The target was the DnaJ domain from Dehalogenimonas alkenigignens.

Target sequence: MKPTAAPSFEEITKARLLLNLGEAATLKEIKSAYRRLSHRLHPDKQGEAPAMARLNKAYETLMSYVEDYAYGFTEAEFFRRYPRAEHLDRFFEGGF

Starting binder sequence: SSEIEILVDVAFEFDEELGKGAKKILKRSKKSKGSPKKILKELMKVFATNEELRAILENLMNQ

A model of the two together, with the target as the first chain:
Amino acid sequence: MKPTAAPSFEEITKARLLLNLGEAATLKEIKSAYRRLSHRLHPDKQGEAPAMARLNKAYETLMSYVEDYAYGFTEAEFFRRYPRAEHLDRFFEGGF
Amino acid sequence: SSEIEILVDVAFEFDEELGKGAKKILKRSKKSKGSPKKILKELMKVFATNEELRAILENLMNQ
């Protein structure tokens, strides 16, 4: 499917702005923003269907962006994320 | 490529007249070398009738 091509930076930025997110957000923050904004729209109110559609598209865009990211499982990547674990490993490495 | 340029595109998706108004502000700002803060304040006036665009703009002003 051709829509599986990478999104543009503009598409990602529009989605982020519509979800009221900063330049960095965790998956939990993206989901939380979506829930908060969707609850404020009340989809059974007249005139809010277009806003809900924009919110849904923005959410789908960001979720696809996150889901297509390949997480590294190398030792370097792991310790970049958990530097306290590297401290402990370096302490015990001296025993080899 | 700036977030303000992308916001103008978003405004067009909401309402063509709001998009046109925002685009005029951006063009004048480039000619007058206006500050980002001044641009955002002018955009707030253009988006006065659209609560969704105002919310986006307020979030940008608080970043």

All structures and binding outcomes here were predicted by computer, not measured.

The first design made Ile6Val in binder helix 1, where isoleucine lay against the target's Glu10, Thr13 and Lys14. The mutation was predicted to be neutral and was not kept. Valine traded Glu10 for target Leu17, perhaps an even exchange.

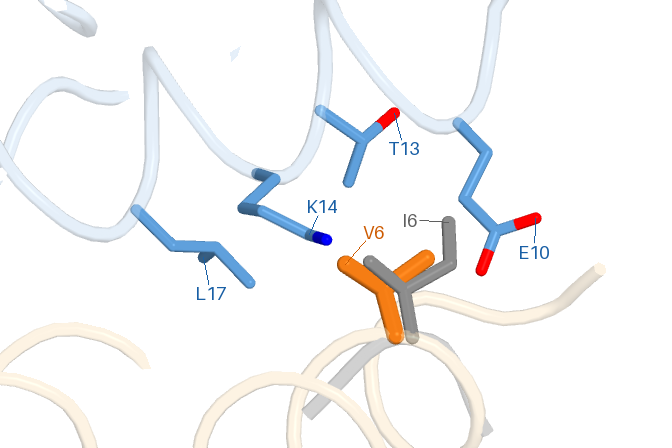
Ile6Val with target Glu10, Thr13, Lys14 and Leu17, showing the old side chain in gray, the new in orange and target residues in blue. Each close-up shows one of several predicted models, with close polar atoms joined by dashes; some don't hold up in repeat predictions, and the text doesn't count them.

Glu3Asp shortened a helix 1 residue that formed a salt bridge with target Arg16, near the like charge of target Glu23. Predicted affinity increased, and this became the parent sequence. Aspartate retained both charged neighbors and also touched target Leu17, suggesting that the shorter acid fitted more snugly.

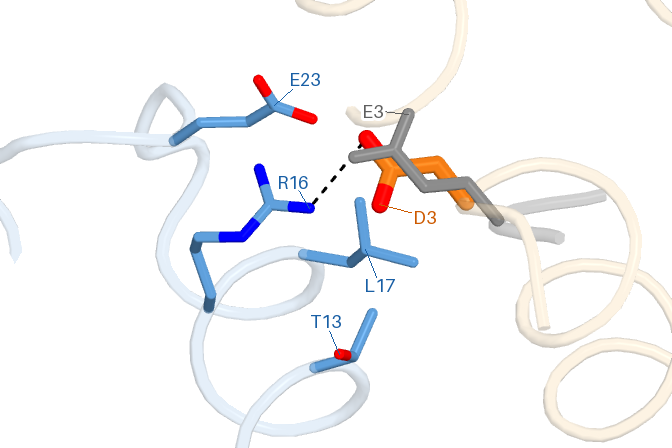
Glu3Asp with target Thr13, Arg16, Leu17 and Glu23.

Phe14Trp/Gln63Phe changed a helix 1 ring resting on target Leu18 and Arg54, and the binder's terminal residue, which grazed target Leu21 and Gly22. Computed binding went down sharply. No reliable bound arrangement emerged, so although added bulk may have crowded the interface, neither mutation could be singled out.

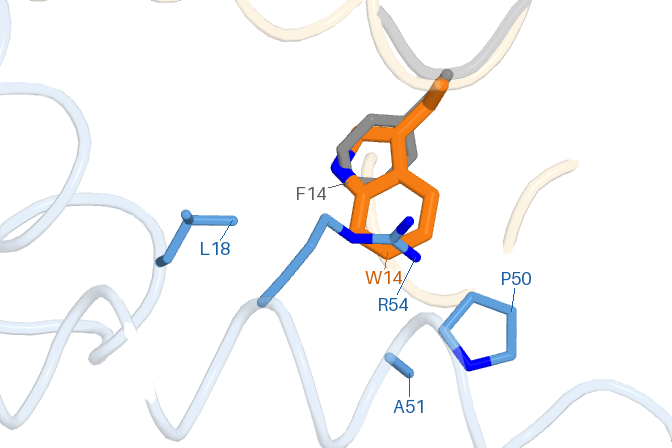
Phe14Trp overlaid on the parent's pose, with target Leu18, Pro50, Ala51 and Arg54.

Leu7Val altered a helix 1 residue that only brushed target Leu17. It was predicted to be deleterious, and the binder could not be placed with confidence. So faint a contact hardly explained this; leucine may instead have supported the binder's own fold.

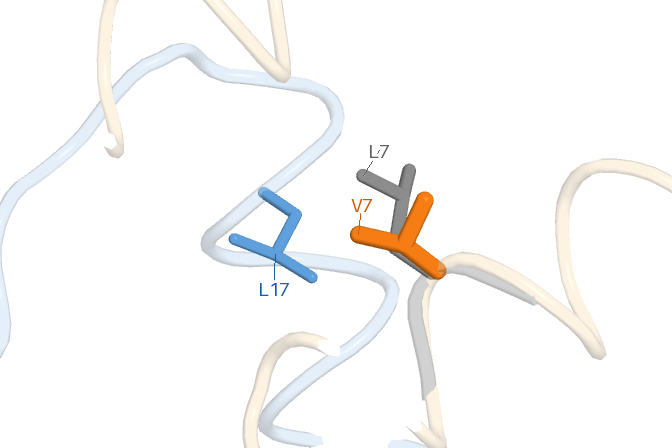
Leu7Val beside target Leu17.

In helix 4, Leu60Val shortened a side chain packed against target Leu17. Predicted affinity decreased. Valine scarcely reached Leu17, and binder Asp3 lost its contact with that residue too, so leucine's length probably mattered.

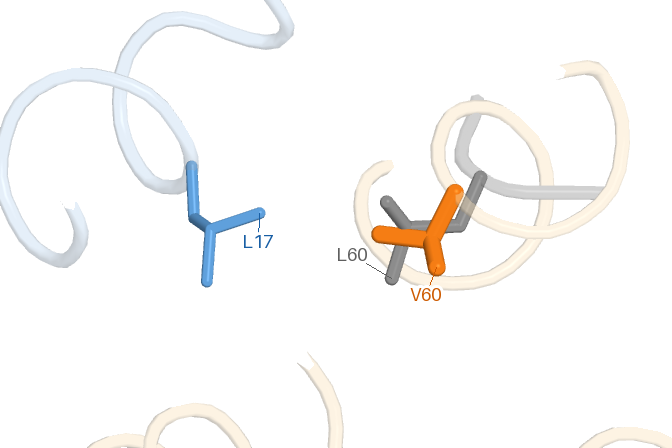
Leu60Val beside target Leu17.

Phe14Val removed the binder ring that lay on target Leu18 and Arg54. Computed binding went up substantially, and the mutation joined Glu3Asp in the parent sequence. Valine touched only Arg54, while binder Ile6 gained contact with target Leu17. A smaller side chain may have let helix 1 settle better against the target.

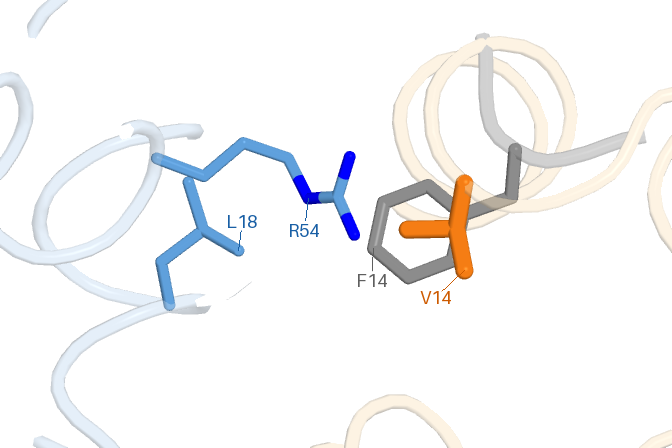
Phe14Val with target Leu18 and Arg54.

Asn59Leu replaced a helix 4 residue that leaned on target Asn20 and hydrogen-bonded to its backbone. Predicted affinity was essentially unchanged, and asparagine stayed. Leucine touched target Asn20 and Leu21, which perhaps offset losing both the hydrogen bond and the contact between binder Leu60 and target Leu17.

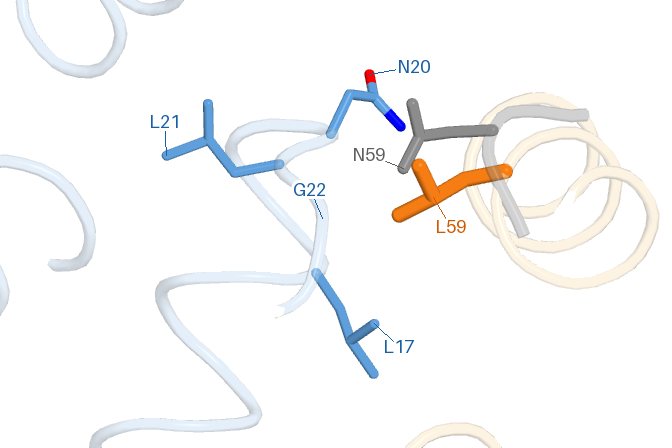
Asn59Leu with target Leu17, Asn20, Leu21 and Gly22.

Ile6Val/Val10Ile changed adjacent turns of helix 1, where Ile6 touched target Glu10, Thr13, Lys14 and Leu17, and Val10 touched only Lys14. The pair was predicted to be beneficial and entered the parent sequence. Val6 gave up Glu10, while Ile10 kept Lys14 and reached target Leu17 and Leu18. Fuller cover of these hydrophobic leucines was a plausible reason. Ile6Val alone had been neutral, which pointed toward Ile10, although that comparison used an earlier parent.

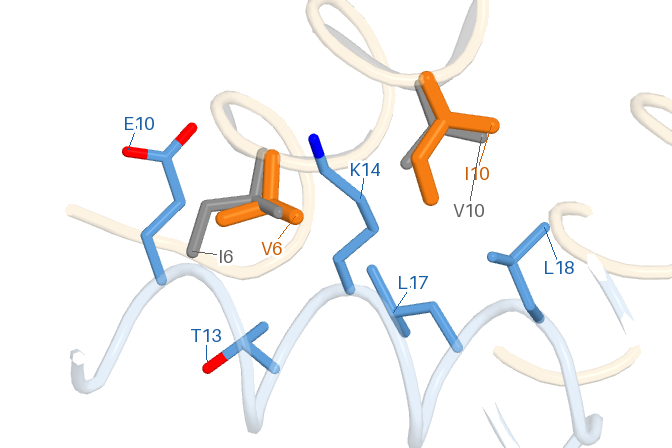
Ile6Val/Val10Ile with target Glu10, Thr13, Lys14, Leu17 and Leu18.

Ala55Asn/Gln63Trp changed a helix 4 alanine that grazed target Asn20, and the terminal glutamine, by then hydrogen-bonded to the backbone of target Leu21. Computed binding went down. Asn55 only skimmed target Asn20, Leu37 and Arg40, Trp63 made no lasting contact, and binder Asn59 lost its hydrogen bond. Losing those bonds to the target's loop was a likely cause, though the mutations were not separated.

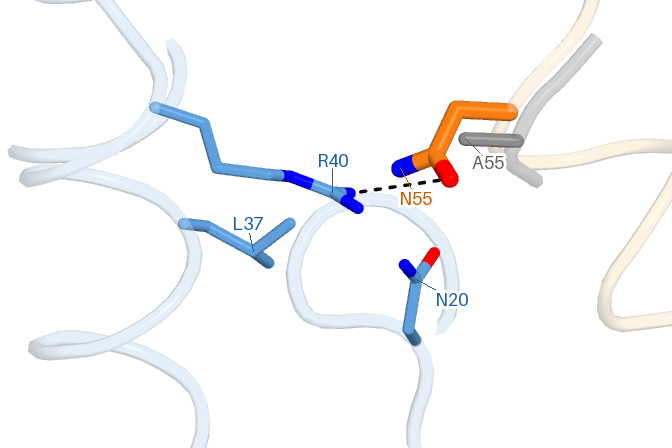
Ala55Asn with target Asn20, Leu37 and Arg40.

Glu13Asp/Ala55Gly shortened the helix 1 acid paired with target Lys14 and removed the methyl group near target Asn20. The design was predicted to be neutral, and the parent sequence stood. Aspartate preserved the salt bridge and glycine still brushed Asn20, which probably explained the tolerance.

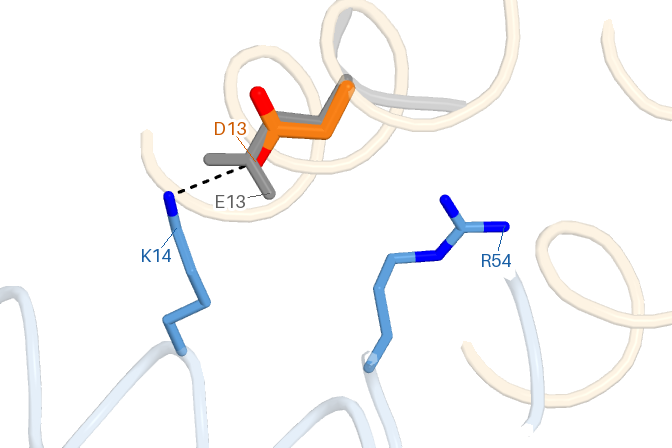
Glu13Asp with target Lys14 and Arg54.

Glu52Trp/Leu60Tyr put aromatic rings into helix 4. Glu52 had touched target Ala51 and formed a salt bridge with target Arg54, while Leu60 had rested on target Leu17. Predicted affinity decreased greatly, with no dependable model of the complex. The lost charge pair, crowding by either ring, or both could have been responsible.

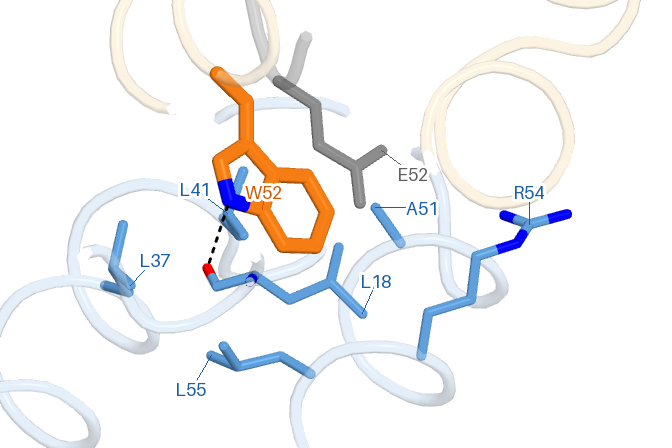
Glu52Trp with target Leu18, Leu37, Leu41, Ala51, Arg54 and Leu55.

Glu13Ile placed a hydrophobic residue where the binder had an acid paired with target Lys14. It was predicted to be strongly deleterious, leaving the binder's placement uncertain. Since aspartate had been tolerated here, negative charge seemed to matter more than side chain length.

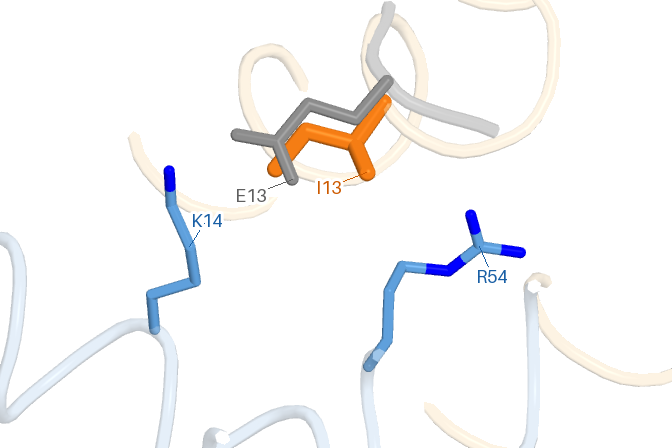
Glu13Ile overlaid on the parent's pose, with target Lys14 and Arg54.

Asp15Asn/Lys37Arg changed residues in a binder loop and helix 3, neither in steady contact with the target. Computed binding held level, and neither mutation was kept. The replacements also stayed out of the interface, presumably why they mattered little.

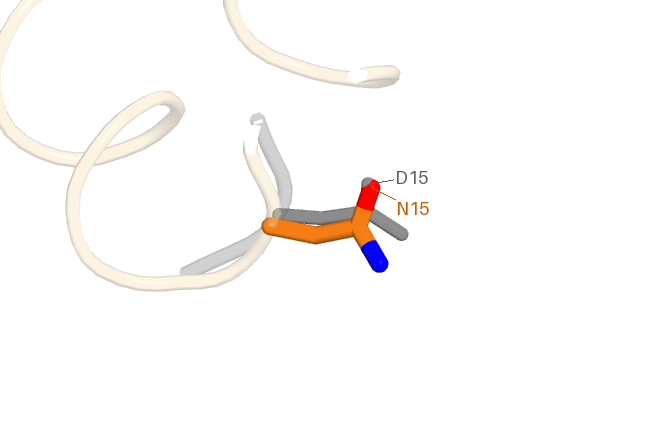
Asp15Asn, with no target residue near enough to show.

Ala55Tyr/Leu60Ser enlarged the helix 4 residue that grazed target Asn20 and put a small polar group in place of the leucine on target Leu17. Predicted affinity decreased. Tyr55 nestled against target Asn20, Leu37 and Arg40, but Ser60 made no persistent contact. As with Leu60Val, uncovering Leu17 may have been costly, although tyrosine's own effect remained unknown.

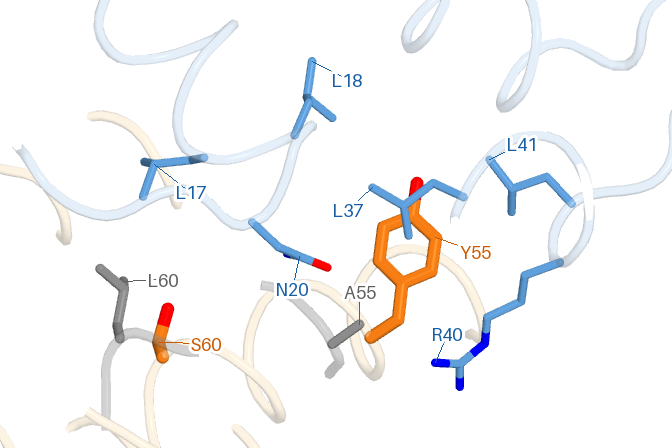
Ala55Tyr/Leu60Ser with target Leu17, Leu18, Asn20, Leu37, Arg40 and Leu41.

Val14Ile/Ser29Ala altered the binder valine lying against target Arg54 and a helix 2 serine with no stable target contact. The pair was predicted to be neutral and was not carried forward. Ile14 still touched Arg54 and Ala29 stayed out of the interface, suggesting that position 14 accepted either branched aliphatic residue.

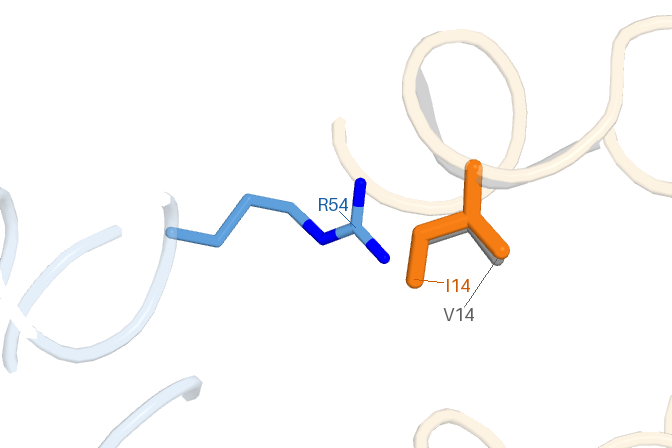
Val14Ile beside target Arg54.

Asn59Asp turned the binder amide that hydrogen-bonded to the backbone of target Asn20 into an acid. Computed binding went down. Aspartate still touched Asn20 but lost the bond, probably because its charged side chain could not act as a donor. Unlike leucine, it added no packing in compensation.

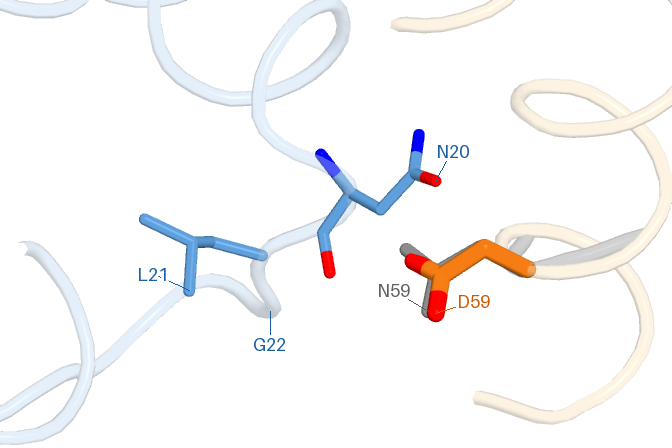
Asn59Asp with target Asn20, Leu21 and Gly22.

The best design overall carried Glu3Asp/Ile6Val/Val10Ile/Phe14Val. Its predicted affinity was far above that of the starting binder, and its interface was modelled with confidence.

Final binder sequence: SSDIEVLVDIAFEVDEELGKGAKKILKRSKKSKGSPKKILKELMKVFATNEELRAILENLMNQ

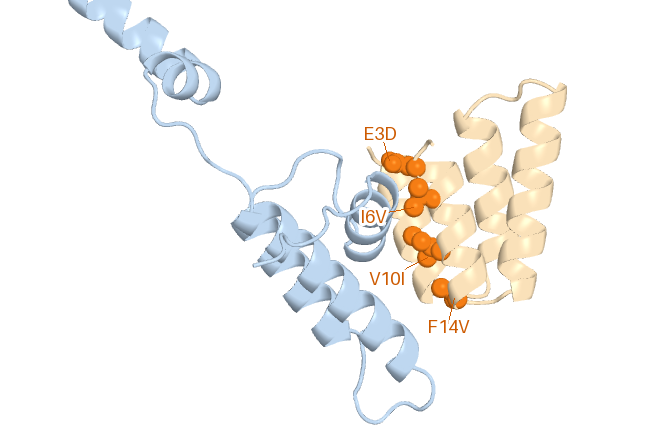
The final complex, with the target in pale blue, the binder in pale orange and the side chains changed by Glu3Asp/Ile6Val/Val10Ile/Phe14Val as orange spheres.

Taken together, the predictions favored aliphatic side chains from binder helices 1 and 4 over the target patch around Leu17 and Leu18: Val6, Ile10, Ile56 and Leu60, with Leu7 retained nearby. Around this patch, binder Asp3, Glu13 and Glu52 paired with target Arg16, Lys14 and Arg54, respectively. Position 3 preferred the shorter acid, whereas position 13 appeared to accept either. Position 14 favored valine or isoleucine over an aromatic ring, and the binder amides Asn59 and Gln63 supplied hydrogen bonds to the backbone of the target's loop.

The predictions argued against replacing the binder's acid at position 13 with a hydrophobic residue, shortening Leu7 or Leu60, or placing an acid at position 59. Every design that introduced aromatic residues also lowered computed binding, although each carried two mutations, so no single ring could be blamed.